# Fitting a nanobody to a PTS sugar transporter subunit IIA

This site on the PTS sugar transporter subunit IIA from Planctomycetota posed a mixed chemical problem. Its isoleucines and leucines sat among arginines, lysines and histidines, so a binder had to cover greasy surface while leaving polar groups with partners or access to water. All structures and binding changes here were computed, not observed in an experiment.

Target: MILTQILHPNCVKVPVENSEKEAVITELIDLLDSNGLFSDRDVALDAVLTRERTRSTGIGAGIAIPHGKCNAVKELIMAIGIAREPIEFDSVDGKPVKILIFLVSPANQTGPHIQALAAISKLMLNEEFKQKLEQAVSADEVYKLLNEIDN

Starting nanobody: QVQLQESGGGLVQPGGSLRLSCAASGFTSDALQMSWVRQAPGEGREWVSAISDDGEYIYYADSVKGRFTIARDNVKNTLYLLMDSLKSDDTAVYYCARLEIDPETGDFRVIWGQGTQVTVSS

Folding the sequences together gives this model.
Amino acid sequence: MILTQILHPNCVKVPVENSEKEAVITELIDLLDSNGLFSDRDVALDAVLTRERTRSTGIGAGIAIPHGKCNAVKELIMAIGIAREPIEFDSVDGKPVKILIFLVSPANQTGPHIQALAAISKLMLNEEFKQKLEQAVSADEVYKLLNEIDN
Amino acid sequence: QVQLQESGGGLVQPGGSLRLSCAASGFTSDALQMSWVRQAPGEGREWVSAISDDGEYIYYADSVKGRFTIARDNVKNTLYLLMDSLKSDDTAVYYCARLEIDPETGDFRVIWGQGTQVTVSS
């Protein structure tokens, strides 16, 4: 899976403006919507919030992967947010989150959804890359970091 | 369904060594990563180490770098944590964790073992 094929450069926010879990989820949904990626923003938001409330997507080590499946998108899309202030996410290791990687996919495209989650979780074990993401000061820097890993 | 069983914990003096094992049984393909997570009394959980399914990426917490080594034996479906130069601060219950994608829902699924106690006592 090549992550820069599902991430539009304008769907990166550094830093995110909100420091509360559901507010930052809403902020990144609105970023995706402002780029014309949703046919119905409220459907996408509800899908991601409902999934997150079932069980946290904070996978540990400062990372969350909020995600949802819904019919408000035509294909798998991604956004990235970097938090200046760590966000409480009820993560599996009890630590707050600094890197948020959003995925929204059509309800009937489970294969690409699984492949993206797998690629992201593997990449986040790369400590050098993770530290560079946490320290990024601009959206352009984040996109360039991903582009370097994809190549 | 995968089941995880840890072993190898025990009482050890400071500076000593232990080798933890985590045997996986059942269907064991398609894990995204395997981890060791520890929890001391009254503390939150700490991600100690993790290894990707192909071994390409390995993570260590700063508190254990240079002292602990994670390894896999794919033939035995067993994850190891080699712990050297143990300190009193390493006293905790150590859990093996396996991160998978649920093929039905596409969501993350974490499978936990029962835990093994490590006590470092002077």

Numbering is sequential along each chain rather than by an antibody scheme. Every mutation was made in the nanobody, on the current lead, meaning the best design up to that point.

## Y57L

Mutant Y57L preserved predicted binding. In CDR2, the tyrosine had rested against target K122, L125 and N126. Leucine kept the first two contacts, suggesting that the aromatic ring was dispensable. The starting design remained the current lead.

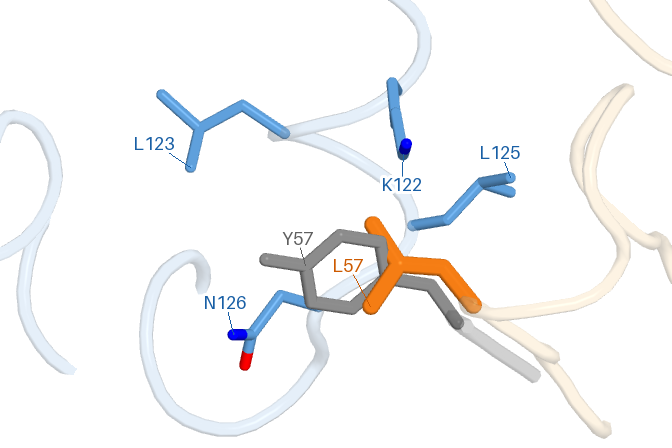
Y57L with the old side chain in gray, the new one in orange, and target K122, L125 and N126 in blue. Dashes in these pictures mark polar contacts in a single prediction; the text goes by what most predictions agree on, which may be fewer bonds.

## F108P

For F108P, the predicted outcome was a loss of affinity. This CDR3 phenylalanine had nestled among target I59, I65, H67 and L117. The variant could not be placed reliably, so its contacts were unknown. Proline may have removed useful nonpolar surface or distorted the loop, and it was not kept.

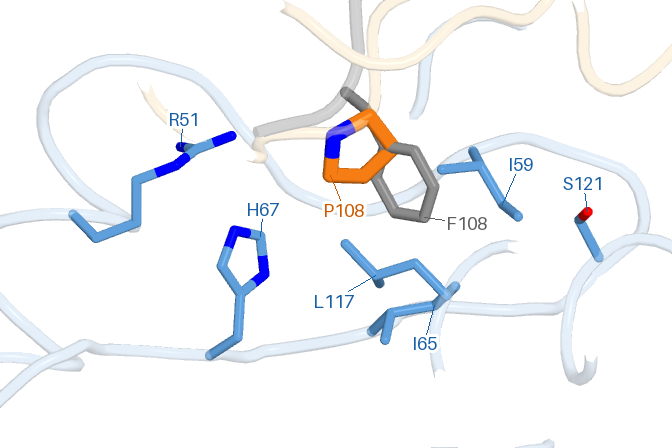
F108P with target I59, I65, H67 and L117.

## S52G

So here's the deal with S52G: it was predicted to bind worse, and was dropped. The CDR2 serine had only grazed target K122 and L125, and the glycine variant gave no trustworthy binding geometry. A floppier loop is one possible cause, but the contacts did not settle it.

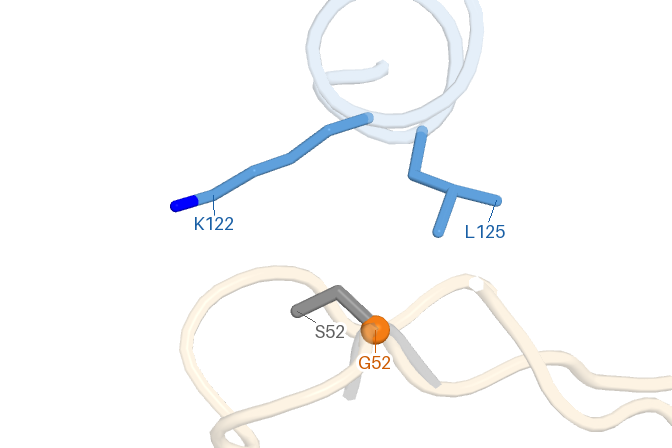
S52G laid onto the earlier design's pose, with target K122 and L125.

## D30I

By the model's reckoning, D30I was a stronger binder than the current lead, and took its place. The CDR1 aspartate had no persistent target contact, while isoleucine just brushed target I114. Elsewhere, binder F108 gained a backbone hydrogen bond to target R51 and contact with target T57, and binder R109 met target R55. The benefit may have come from removing a charge near nonpolar surface, or from those CDR3 adjustments.

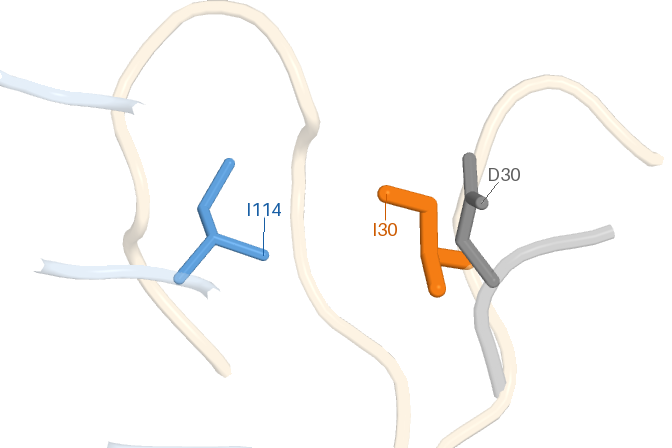
D30I beside target I114, with the old binder laid onto the new pose.

## F108L

Mutant F108L greatly enhanced predicted binding. Leucine retained the packing against target I59, I65 and L117 but gave up the ring's packing against target T57 and H67. Its backbone hydrogen bonds went to target R51 and H67 instead of R51 and R55.

Binder L32 also reached target L117, and framework W47 formed a hydrogen bond to target D93, although binder T105 and D107 each lost one. The smaller side chain plausibly let the whole nanobody settle more favorably. The current lead became D30I/F108L.

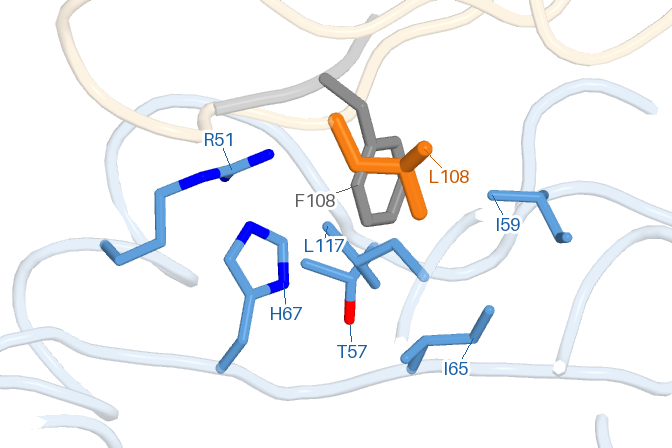
F108L with target R51, T57, I59, I65, H67 and L117.

## I30V

For I30V, the prediction was no real change in affinity. In the current lead, isoleucine lay against target I114, which the shorter valine only skimmed. That contact apparently mattered little, and I30 stayed.

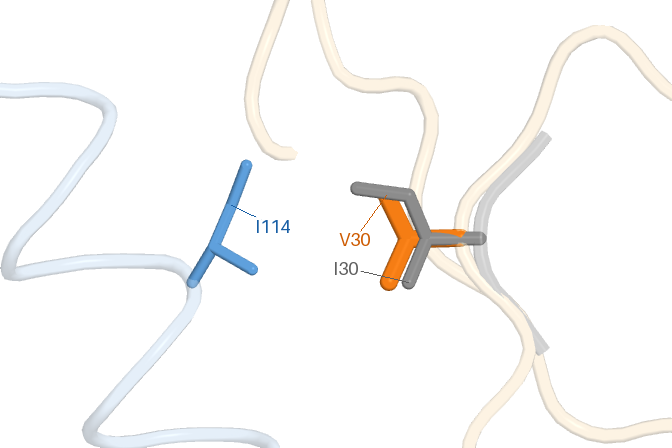
I30V next to target I114.

## A50D

Here's how A50D went: it was predicted to bind far worse, and was discarded. The CDR2 alanine had scarcely reached target L125, whereas aspartate pressed against it, and binder L32 lost contact with target L117 and S121. The likely cost was stripping water from a carboxylate beside a leucine side chain that offered nothing polar in return.

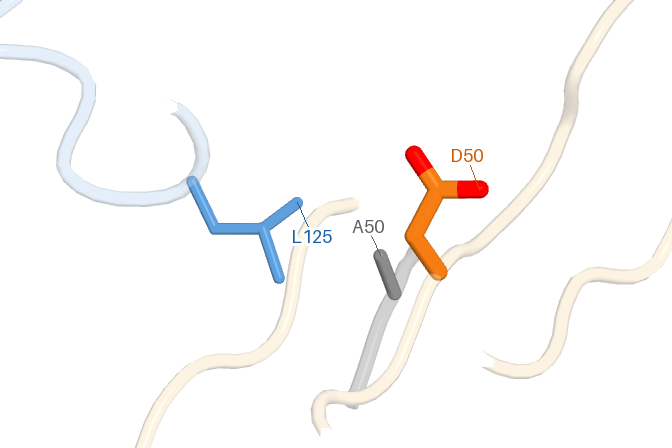
A50D next to target L125.

## Q33I

The model rated Q33I about as good a binder as the current lead. This CDR1 glutamine already touched target L125, and isoleucine added target S121, but binder L108 lost contact with target I59. The two changes may have cancelled out, and Q33 was retained.

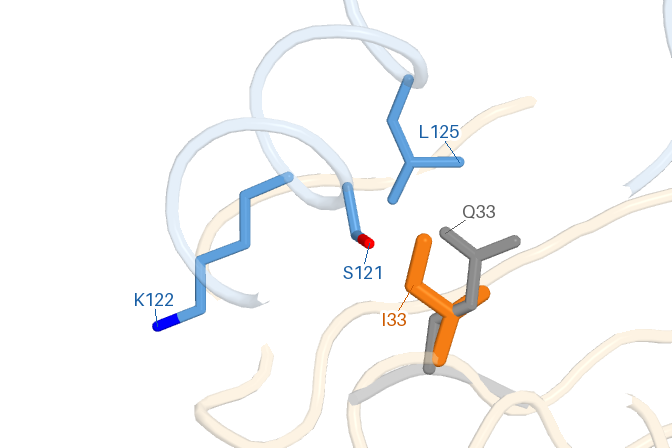
Q33I with target S121, K122 and L125.

## L108Y

Mutant L108Y sharply diminished predicted binding. Tyrosine kept leucine's packing partners, added target T57 and H67, and hydrogen-bonded to the backbone of target T57 and I65. However, its own backbone bond to target H67 disappeared, as did the bond from binder W47 to target D93. Extra local contacts can mislead: the ring probably compromised the fit elsewhere. Leucine stayed.

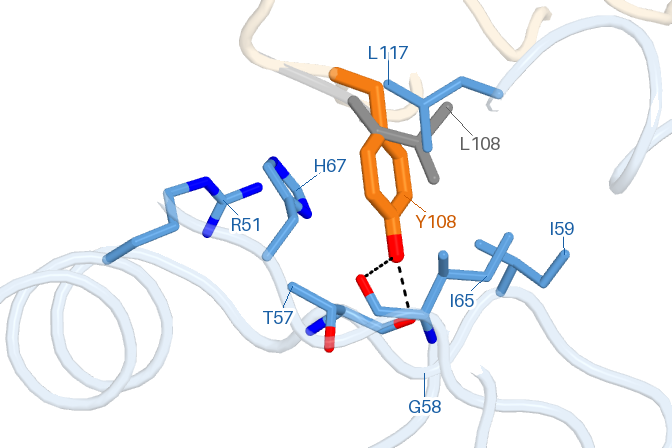
L108Y with target R51, T57, I59, I65, H67 and L117.

## T105L

For T105L, the predicted outcome was a large loss of affinity. The CDR3 threonine had lightly touched target K69 and T110, while leucine found no lasting partner. Hydrogen bonds from binder G106 to target H113 and binder W47 to target D93 were lost too. Threonine, which was kept, may therefore have mattered mainly for the loop's shape.

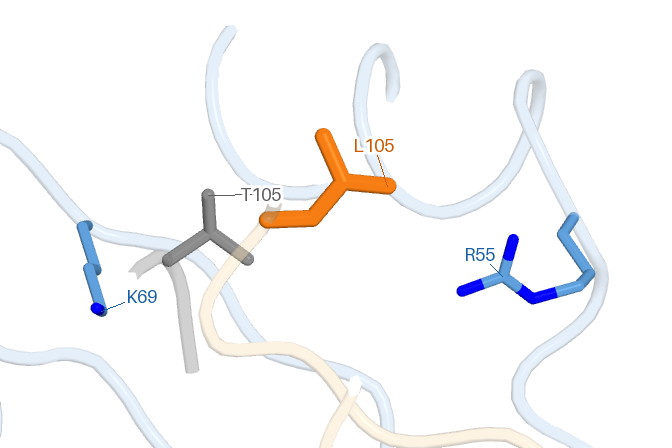
T105L with target R55 and K69.

## Y57S

So here's the deal with Y57S: it was predicted to bind better. Serine maintained the tyrosine's contacts with target K122 and L125, and binder Y59 now leaned on target L125 as well. A small residue may have made room for that neighbor. This would fit the neutral result for the bulkier leucine, though that was tested on an earlier design. The current lead became D30I/Y57S/F108L.

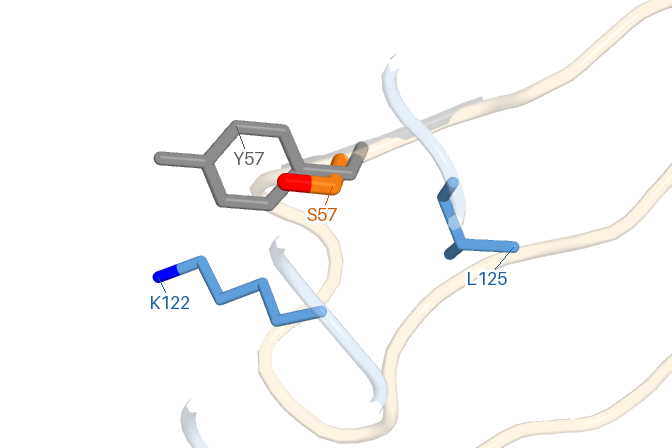
Y57S with target K122 and L125.

## V110A

By the model's reckoning, V110A was a weaker binder than the current lead. Both side chains at this CDR3 position touched target V92, but alanine presumably covered it less well. Binder D54 also lost its packing against target K122, and binder D107 its salt bridge to target R55. Valine remained.

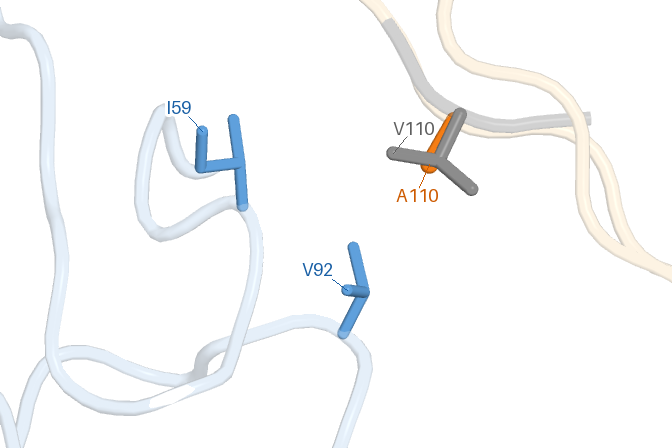
V110A with target I59 and V92.

## I101Q

Mutant I101Q greatly diminished modelled binding and was set aside. In CDR3, isoleucine had covered target I114 and L117. Glutamine still touched I114 and hydrogen-bonded to its backbone, but both it and binder L32 lost target L117. The bond from binder G106 to target H113 also went. A new polar contact evidently could not make up for disrupting this hydrophobic cluster.

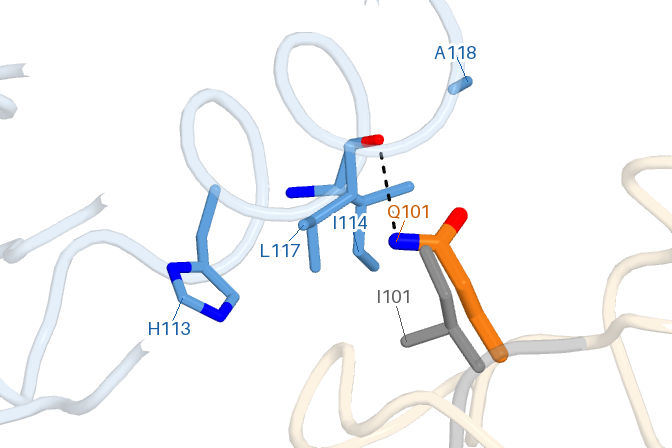
I101Q with target H113, I114, L117 and A118.

## L108F

For the reversion L108F, the predicted outcome was a loss of affinity. The ring again met target T57 and H67, and a backbone hydrogen bond switched from target H67 to R55. As with tyrosine, binder W47 lost its bond to target D93, supporting the idea that an aromatic residue here unsettled the framework contact. Leucine was kept.

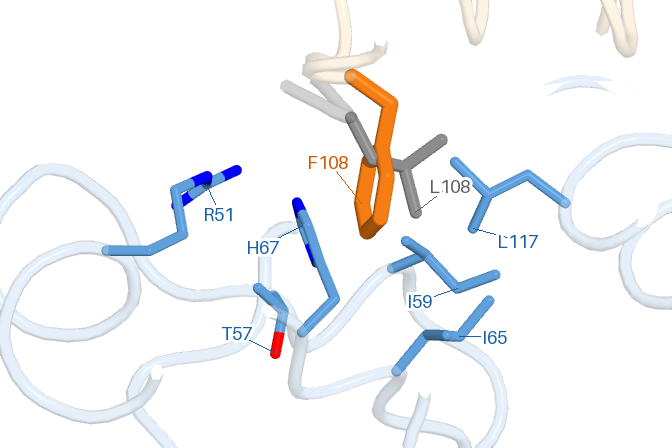
L108F with target R51, T57, I59, I65, H67 and L117.

## V110W

Here's how V110W went: it was predicted to bind worse. Tryptophan touched target V92 as valine had, but binder W47 traded its contact with target G60 and its bond to target D93 for contact with V92. With alanine also unfavorable, the position seemed to suit an intermediate size, and valine stayed.

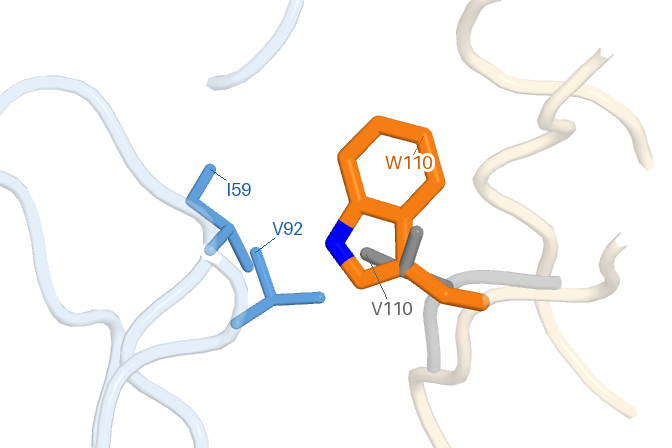
V110W with target I59 and V92.

## D107H

The model judged D107H about as good a binder as the current lead, which stayed unchanged. The CDR3 aspartate had formed salt bridges with target R51 and R55, whereas histidine simply rested against R51. The contacts did not explain why losing both bridges cost so little.

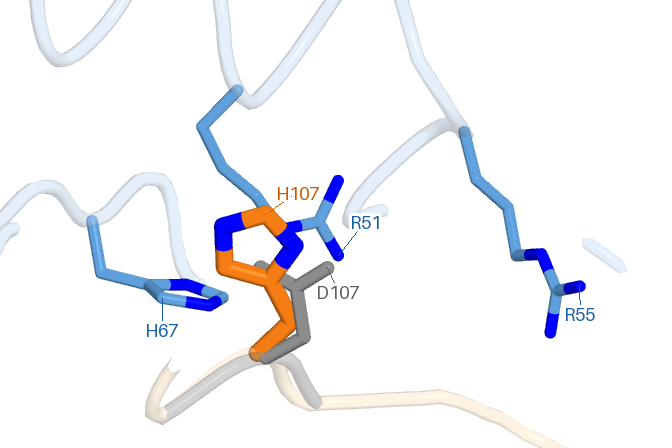
D107H with target R51, R55 and H67.

## D30I/Y57S/F108L

The best design overall carried D30I/Y57S/F108L. It was predicted to bind far better than the start, with a confidently modelled interface.

Final nanobody: QVQLQESGGGLVQPGGSLRLSCAASGFTSIALQMSWVRQAPGEGREWVSAISDDGESIYYADSVKGRFTIARDNVKNTLYLLMDSLKSDDTAVYYCARLEIDPETGDLRVIWGQGTQVTVSS

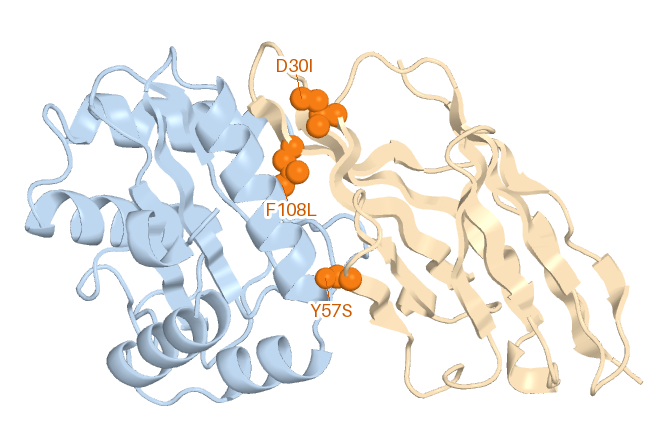
The final complex, with the target in pale blue, the binder in pale orange and the side chains that differ from the start as orange spheres.

## What this target wants from a binder

The predictions favored medium-sized aliphatic side chains in CDR3: L108 against target I59, I65 and L117, I101 across target I114 and L117, and V110 on target V92. Hydrogen bonds from binder W47 to target D93 and binder G106 to target H113 appeared worth protecting, since several poorer variants lost one or both.

Near target I114, isoleucine or valine suited binder position 30. Around target K122 and L125, the predictions favored the small binder residues A50, S52 and S57, while binder D54 and E56 paired with the lysine. Binder positions 33 and 107 each tolerated the one substitution tried.

The changes to avoid, by these predictions, were aromatics or proline at binder position 108, aspartate at 50, glutamine at 101, and a much smaller or larger residue at 110. Lightly contacting residues were not automatically free to change either, as S52G and T105L both cost predicted affinity.